# Substitutions at an antibody interface with a FAS1 domain

The target is a bacterial FAS1 domain-containing protein, with the sequence: MTAADLVDTLKGEGPFTVFAPSDDAFAALPEGTVETLVKPENKDRLTAILLLHVLPGKVMAADVAGQVLDPGTAGGATVHIDGSNGVTVNAANVVTADIECTNGVIHVIDAVLLPSG

The starting design is an antibody Fv, numbered sequentially along each chain: VH: DVQLQESGPSLVKPSQTLSLTCSVTGDSITRHGWSWIRKFPGNRLEYMGYVFSRRFAIYNPSLKSRISITRDTSKNQYYLDLNSVTTEDTATYYCANNTLEYWGQGTLVTVSA VL: DIVLTQSPATLSVTPGNSVSLSCRASQSVGDYLHWYQQKSHESPRLLIKYASRRASGIPSRFRGRGRGTRFRLSINSVETEDFGMYFCQQSLETNPTFGGGTKLEIK

Folding the sequences together gives this model.
């Protein structure tokens, strides 16, 4: 499943919360990481990474302010959200919160969410 | 506080469709993804797939042509349909959330002529 | 598919003694490895999540360790309620897989 496939599948459904890495977040990945993950043999790994960025329901920054949560993602793994001082998702900071769209909300994060951190 | 309970037939004939219901209490079905898992005689566990939303489900490739997992948010229930069963589908079937933290009690389904 | 191989298949122990169960993955799963207990006529019970984190309500005598391809579940001072099946499960991919299980039985 590619990112475009995920968008099409979720279109018209919702609400969802999406953590969208910035261009700088992608640039911070080790060299060759994207090229490796897009290989056909890594399709299931790439899908799991993409699904780590999607939560069920609409989770606004105000909903997590002062909270520490471990919600389940679309892929079944959990992420660690800490709203104590700004908002973090695992090791990533939310740099632009609460971008509303018709079927949910997008939060821009400064690192790509990966399994094993 | 989330509780799951499987219901459905205990006996299904070969070539028929096995249909099971999971009733969820203690939380809204929209707050999680929902899975089906089965345990064969001999204690082998197999993940069957999950549903995340009305149009988003992911299935075990070995079952992909025969399986459907759907949900009904108004009833707080989700369902398993497994087509064209054989005696090899005899197993205890469990519902669970997609992080596999909350499990139902399991229901034994026997496929026999 | 990621194959999880558990050993030993059966482990006999006298209550009060300690045991260690192994799970090996055919490729690295990072720390996306979980442990379940299943007693006779019960559903699986999550014991350890993400290799080493005890689930809520799990006694401290259960400890998980490992990363990558090699994982262990330790049970210190086994109690009579601990007998049953133990399964490891990986969640790195969207199609999780389980190990074949270790049966813990009274010696």

All structures here are computed rather than measured, so every effect on binding is a prediction.

## Polar contacts of the heavy chain

The first trial makes the substitution heavy Ser53Asn in CDR-H2, where the serine hydrogen-bonds to target Glu13 and rests against target Phe16. The predicted effect is strongly negative, and the starting design remains the running best. The variant cannot be placed reliably on the target, so its contacts are unknown. Asparagine is also a hydrogen-bond donor, but its larger amide may not fit where the short hydroxyl does.

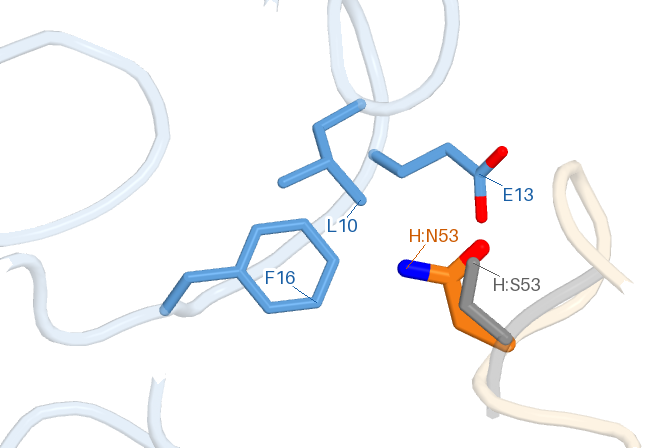
Heavy Ser53Asn is laid onto the earlier design's pose, with the old side chain in gray, the new one in orange and target Leu10, Glu13 and Phe16 in blue. Here and below, any dashes link polar atoms that lie close in one sampled model; the text follows the consensus of the predictions, so the two can differ.

Heavy Arg54Ser alters the next residue of the loop, which hydrogen-bonds to target Glu13 through its own backbone. The substitution is predicted to weaken binding and is not kept. No dependable binding geometry emerges. Serine has the same backbone, so that bond alone does not explain the result. The arginine may help to shape the loop, or supply a favorable positive charge near the glutamate.

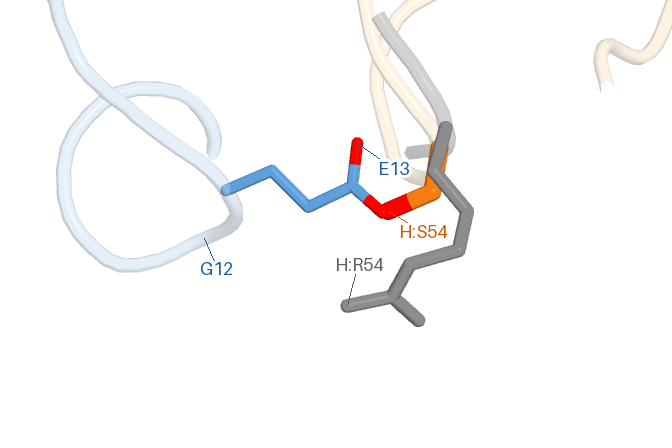
Heavy Arg54Ser is shown beside target Gly12 and Glu13.

In CDR-H3, heavy Asn98Leu replaces an asparagine that hydrogen-bonds to the backbone of target Thr73 and Ala74 and lies against target Gly76. The modelled interface deteriorates sharply, and the asparagine stays. Where the variant would sit is uncertain. Leucine is similar in size but has no polar side-chain atoms, so it probably leaves this stretch of target backbone without a hydrogen-bonding partner.

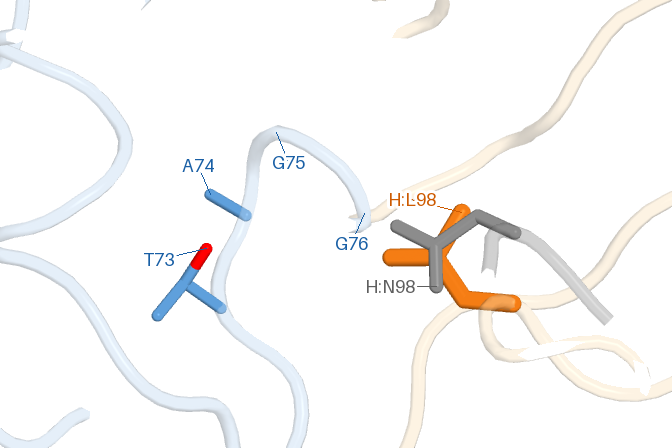
Heavy Asn98Leu is shown with target Thr73, Ala74, Gly75 and Gly76.

## CDR-L3 and the aromatic contacts

Light Pro96Lys changes a CDR-L3 proline that has no consistent contact with the target. It is predicted to strengthen binding, and the variant becomes the running best. The lysine hydrogen-bonds to the backbone of target Gly75. Elsewhere, light Asp31 gains a hydrogen bond to target Ser116, while heavy Asn98 loses its bond to target Thr73 and light Thr94 its packing against target Ala48. The likely advantage is reach, since a long, flexible side chain can bring a donor to a backbone carbonyl and proline has no donor to offer.

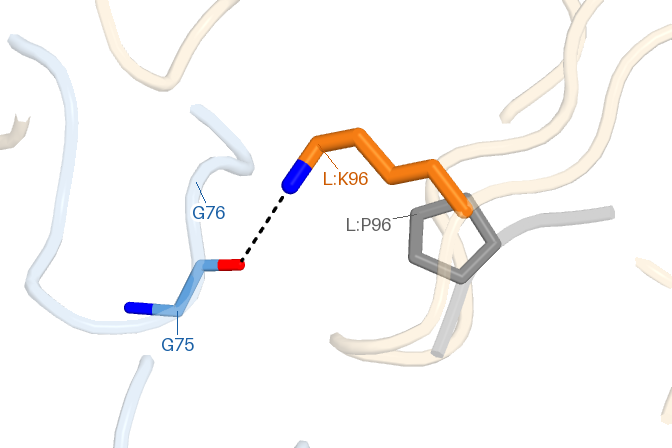
Light Pro96Lys is shown near target Gly75 and Gly76.

The next trial, light Tyr32Leu, concerns a CDR-L1 tyrosine that lies across target Ala77, Pro115 and Ser116. The predicted effect is negative, so the tyrosine is retained. Of those partners, leucine keeps only Ser116, although heavy Tyr50 picks up contact with target Gly75. Aromatic rings often stack well against proline, and a shorter, branched side chain probably covers this surface less fully.

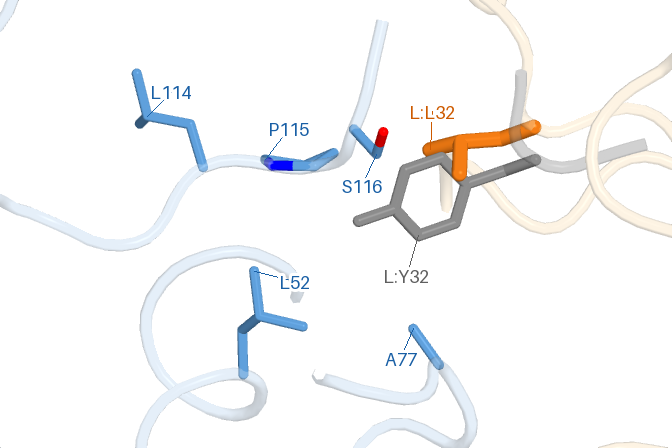
Light Tyr32Leu is shown among target Leu52, Ala77, Leu114, Pro115 and Ser116.

Heavy Phe52Tyr adds a hydroxyl to a CDR-H2 ring surrounded by target Leu10, Phe16, Val54, Pro56 and Ala74. This is predicted to destabilize the complex severely, and the running best is unchanged. The variant has no well-defined position on the target. Because the side chains around the original ring are all nonpolar, a reasonable inference is that the hydroxyl finds too little room, or gives up water without gaining a partner.

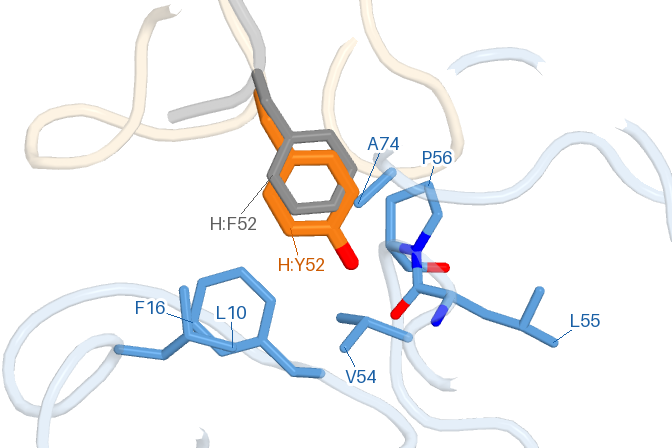
Heavy Phe52Tyr is shown with target Leu10, Phe16, Val54, Pro56 and Ala74.

In CDR-L3, light Ser91Asn enlarges a residue that only grazes target Ala77. The modelled interface improves, and the asparagine is carried forward alongside light Lys96. It makes faint contact with target Gly76 as well as Ala77. The longer polar side chain may fill the space beside this loop more closely, but so small a change in contacts does not clearly explain the gain.

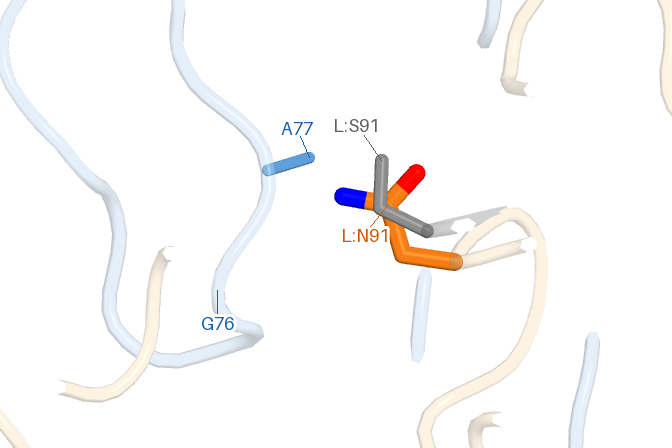
Light Ser91Asn is shown next to target Gly76 and Ala77.

## CDR-H2 and the light-chain loops

Heavy Ser53Arg places a long, positively charged side chain where the serine, in the current running best, lightly touches target Glu13 and Phe16. The substitution is predicted to diminish binding greatly and is dropped. Arginine hydrogen-bonds to the backbone of target Glu13 and Pro15 and lies along Glu13, but heavy Arg55 loses its bond to the backbone of target Lys11. The added bulk may shift the loop at a cost that the new bonds do not repay.

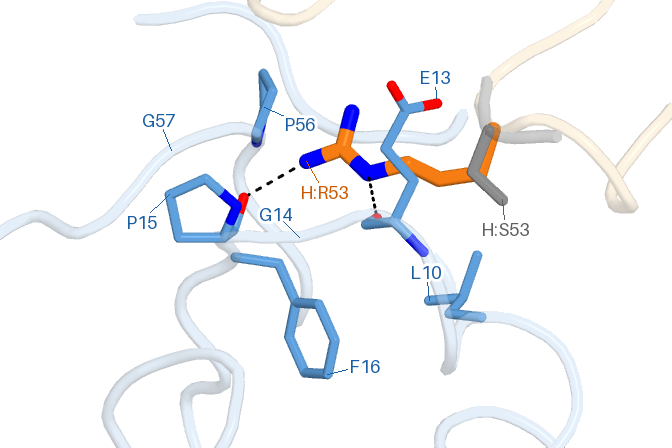
Heavy Ser53Arg is shown with target residues including Glu13, Gly14, Pro15 and Phe16.

Light Thr94Ile exchanges a threonine in marginal contact with target Thr47 and Leu51 for a larger, nonpolar residue. Predicted binding is essentially unchanged, and the running best keeps its threonine. The isoleucine settles against target Thr47, Ala48, Leu51 and Gly75. This extra packing brings no evident benefit, perhaps because the cost of fitting the larger group offsets it.

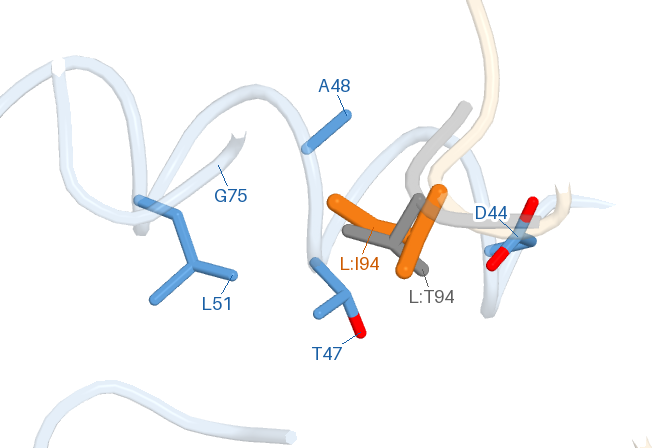
Light Thr94Ile is shown with target Asp44, Thr47, Ala48, Leu51 and Gly75.

Light Tyr32Leu is then tried in the design containing light Asn91, where the tyrosine covers target Ala77 and Pro115. As before, it is predicted to weaken binding and is not adopted. This time leucine holds on to Pro115 but not Ala77. The loss of Ala77 in both backgrounds supports the inference that the breadth of the ring matters here.

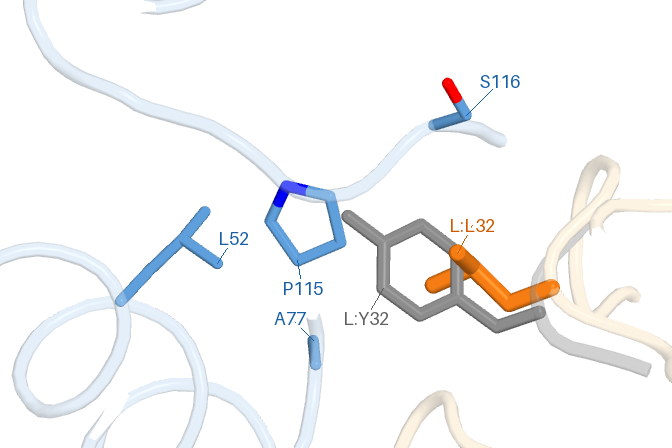
Light Tyr32Leu is shown beside target Leu52, Ala77, Pro115 and Ser116.

With heavy Ser53His, an imidazole ring replaces the hydroxyl of the serine that skims target Glu13 and Phe16. The modelled interface deteriorates markedly, and serine stays. Histidine leans on target Leu10 and hydrogen-bonds to its backbone, while heavy Arg55 again loses its bond to target Lys11. Asparagine, arginine and histidine differ in chemistry but are all larger than serine, which makes limited space the simplest explanation for their shared outcome.

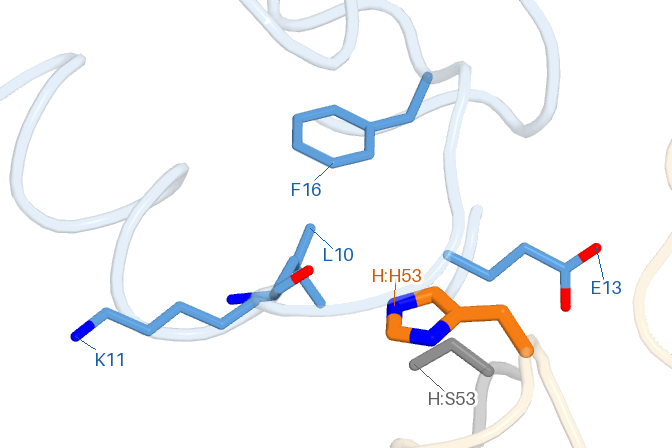
Heavy Ser53His is shown with target Leu10, Lys11, Glu13 and Phe16.

Further along CDR-H2, heavy Phe56Leu replaces a ring that sits against target Leu10 and Leu51. The substitution is predicted to boost binding and joins the running best. Leucine contacts target Thr9 instead, and the neighboring heavy Arg55 now rests against Thr9 too. A smaller hydrophobic side chain may let this part of the loop settle more comfortably on the target helix that carries the threonine.

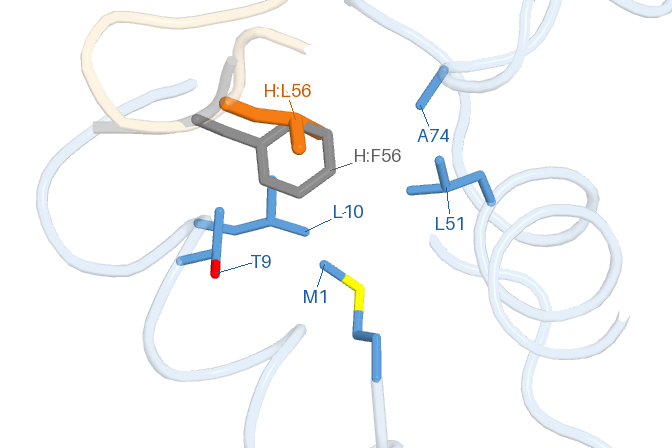
Heavy Phe56Leu is shown with target Met1, Thr9, Leu10, Leu51 and Ala74.

Heavy Phe52Tyr is next tested with heavy Leu56 in place, where the phenylalanine contacts target Phe16, Val54, Pro56 and Ala74. The predicted effect is again strongly negative, and phenylalanine is kept. Tyrosine retains Pro56 and Ala74 but loses Phe16 and Val54. Heavy Thr99 gains contact with target Gly76 and light Thr94 with target Thr47, while heavy Lys64 comes near the like charge of target Lys43. These changes suggest that the hydroxyl keeps the ring from seating in its hydrophobic site and shifts the binder as a whole.

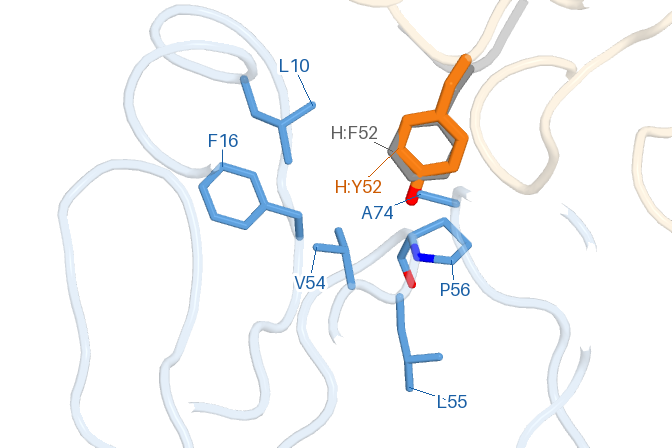
Heavy Phe52Tyr is shown among target Leu10, Phe16, Val54, Leu55, Pro56 and Ala74.

## Around target Leu51 and the Ala74–Gly76 loop

The paired substitution heavy Asn98Thr/light Lys96Leu changes both chains where they meet the same target loop. The asparagine hydrogen-bonds to the backbone of target Ala74 and touches Gly76, and the lysine bonds to the backbone of target Gly75. The pair is predicted to destabilize the complex greatly, and neither change is kept. Threonine only brushes target Thr73 and Gly76, and leucine makes no lasting contact. Light Tyr32 gains contact with target Ser116, and light Glu93 forms a salt bridge with target Arg45. The lost backbone bonds probably outweigh these gains, though the share of each substitution is unknown.

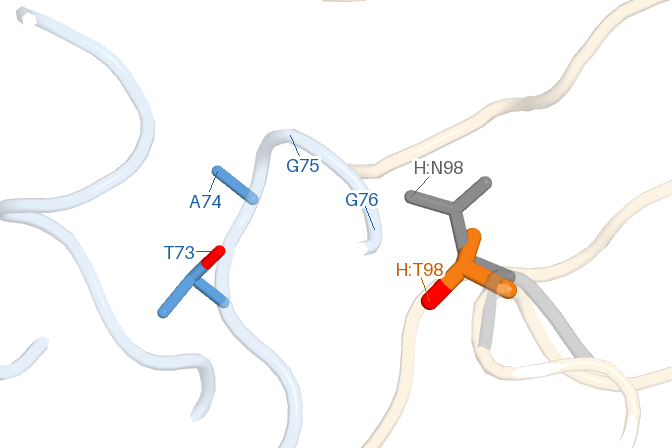
Heavy Asn98Thr is shown beside target Thr73, Ala74, Gly75 and Gly76.

Heavy Tyr50Phe/light Gly30His also spans both chains. The CDR-H2 tyrosine hydrogen-bonds to the backbone of target Ala74 and lies against Ala74 and Gly75, whereas the CDR-L1 glycine has no persistent target contact. Together the substitutions are predicted to stabilize the complex, and both enter the running best. Phenylalanine gives up the hydrogen bond and only lightly touches target Leu51, Ala74 and Gly75, while histidine rests on target Pro115 and Ser116. Target Arg45 gains a hydrogen bond from light Gln27 and a salt bridge with light Glu93. Heavy Thr99 meets target Gly76, and heavy Arg54 loses its packing against target Glu13. The wider light-chain contact is a plausible source of the gain, but neither substitution is tested alone.

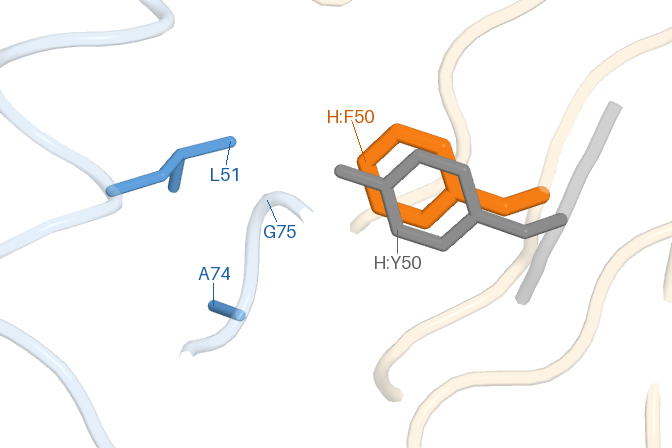
Heavy Tyr50Phe is shown with target Leu51, Ala74 and Gly75.

Heavy Leu56Tyr puts an aromatic ring in place of the leucine that contacts target Thr9. Binding is predicted to weaken considerably, so leucine remains. Tyrosine keeps Thr9 and reaches target Leu51, and light His30 gains contact with target Gly117, but heavy Ser53 loses the hydrogen bond to target Glu13 that it makes in the running best. Since leucine is also favored over phenylalanine, a bulky ring here probably disturbs the seating of CDR-H2.

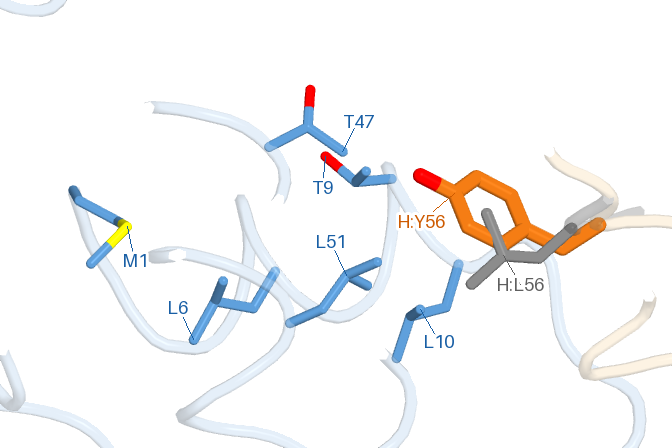
Heavy Leu56Tyr is shown with target Met1, Leu6, Thr9, Leu10, Thr47 and Leu51.

Heavy Phe50Ile/light Thr94Ile replaces a phenylalanine in loose contact with target Leu51, Ala74 and Gly75, and a threonine that now sits against target Thr47 and Ala48. The modelled interface deteriorates severely, and the running best stands. The variant yields no trustworthy arrangement from which to read contacts. Light Thr94Ile alone is about neutral in an earlier background, so suspicion falls on the loss of the heavy-chain ring, which may support the surrounding loops. A joint effect cannot be excluded.

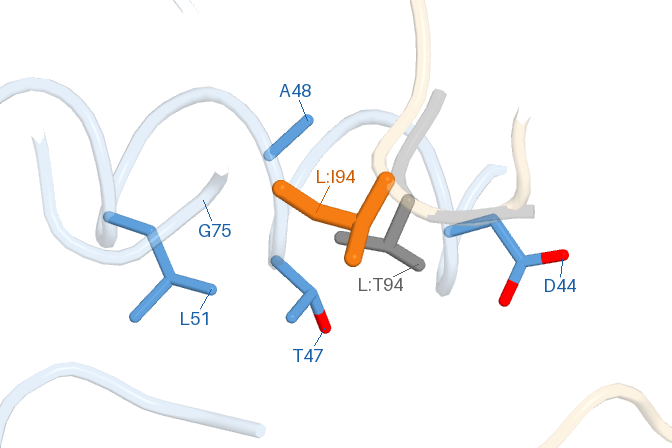
Light Thr94Ile is laid onto the earlier design's pose, beside target Asp44, Thr47, Ala48, Leu51 and Gly75.

## The interface as a whole

The best design overall carries heavy Tyr50Phe/Phe56Leu and light Gly30His/Ser91Asn/Pro96Lys. Its interface is modelled with confidence, and the combined substitutions are predicted to strengthen binding greatly relative to the start.

Its sequence is: VH: DVQLQESGPSLVKPSQTLSLTCSVTGDSITRHGWSWIRKFPGNRLEYMGFVFSRRLAIYNPSLKSRISITRDTSKNQYYLDLNSVTTEDTATYYCANNTLEYWGQGTLVTVSA VL: DIVLTQSPATLSVTPGNSVSLSCRASQSVHDYLHWYQQKSHESPRLLIKYASRRASGIPSRFRGRGRGTRFRLSINSVETEDFGMYFCQQNLETNKTFGGGTKLEIK

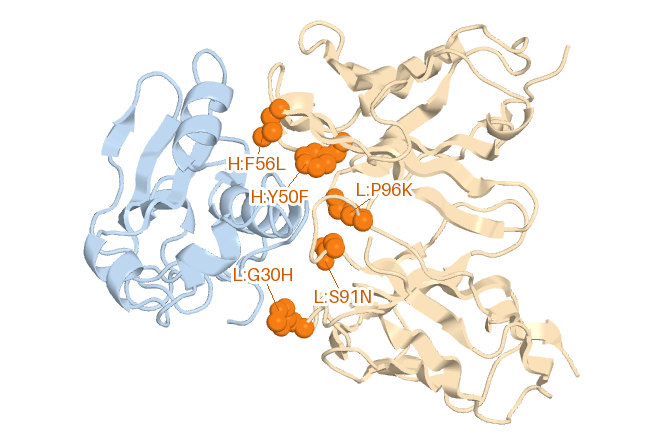
The final complex is shown with the target in pale blue, the binder in pale orange and the side chains that differ from the start as orange spheres.

The predictions favor a binder that combines a closely fitted hydrophobic contact with hydrogen bonds to the target's backbone. In CDR-H2, they favor phenylalanine at heavy position 52, against target Phe16, Val54, Pro56 and Ala74. Beside it they prefer a small serine at heavy 53 and arginine at heavy 54, both near target Glu13, and leucine at heavy 56 against target Thr9.

Along the target loop from Ala74 to Ala77, the preferred side chains are polar: heavy Asn98 and light Lys96 bond to the backbone, with light Asn91 nearby. Target Pro115 is best covered by the ring of light Tyr32. Light His30 and heavy Phe50 are favored as a pair, and in that setting light Gln27 and Glu93 engage target Arg45.

The predictions argue against a hydroxyl on the ring at heavy 52, larger residues at heavy 53, aromatic rings at heavy 56, leucine at light 32 and, less certainly, isoleucine at heavy 50. They also disfavor giving up the backbone bonding of heavy Asn98, alone or together with that of light Lys96. Added contacts are not sufficient in themselves, and a new side chain appears most useful when it reaches the target without unseating CDR-H2.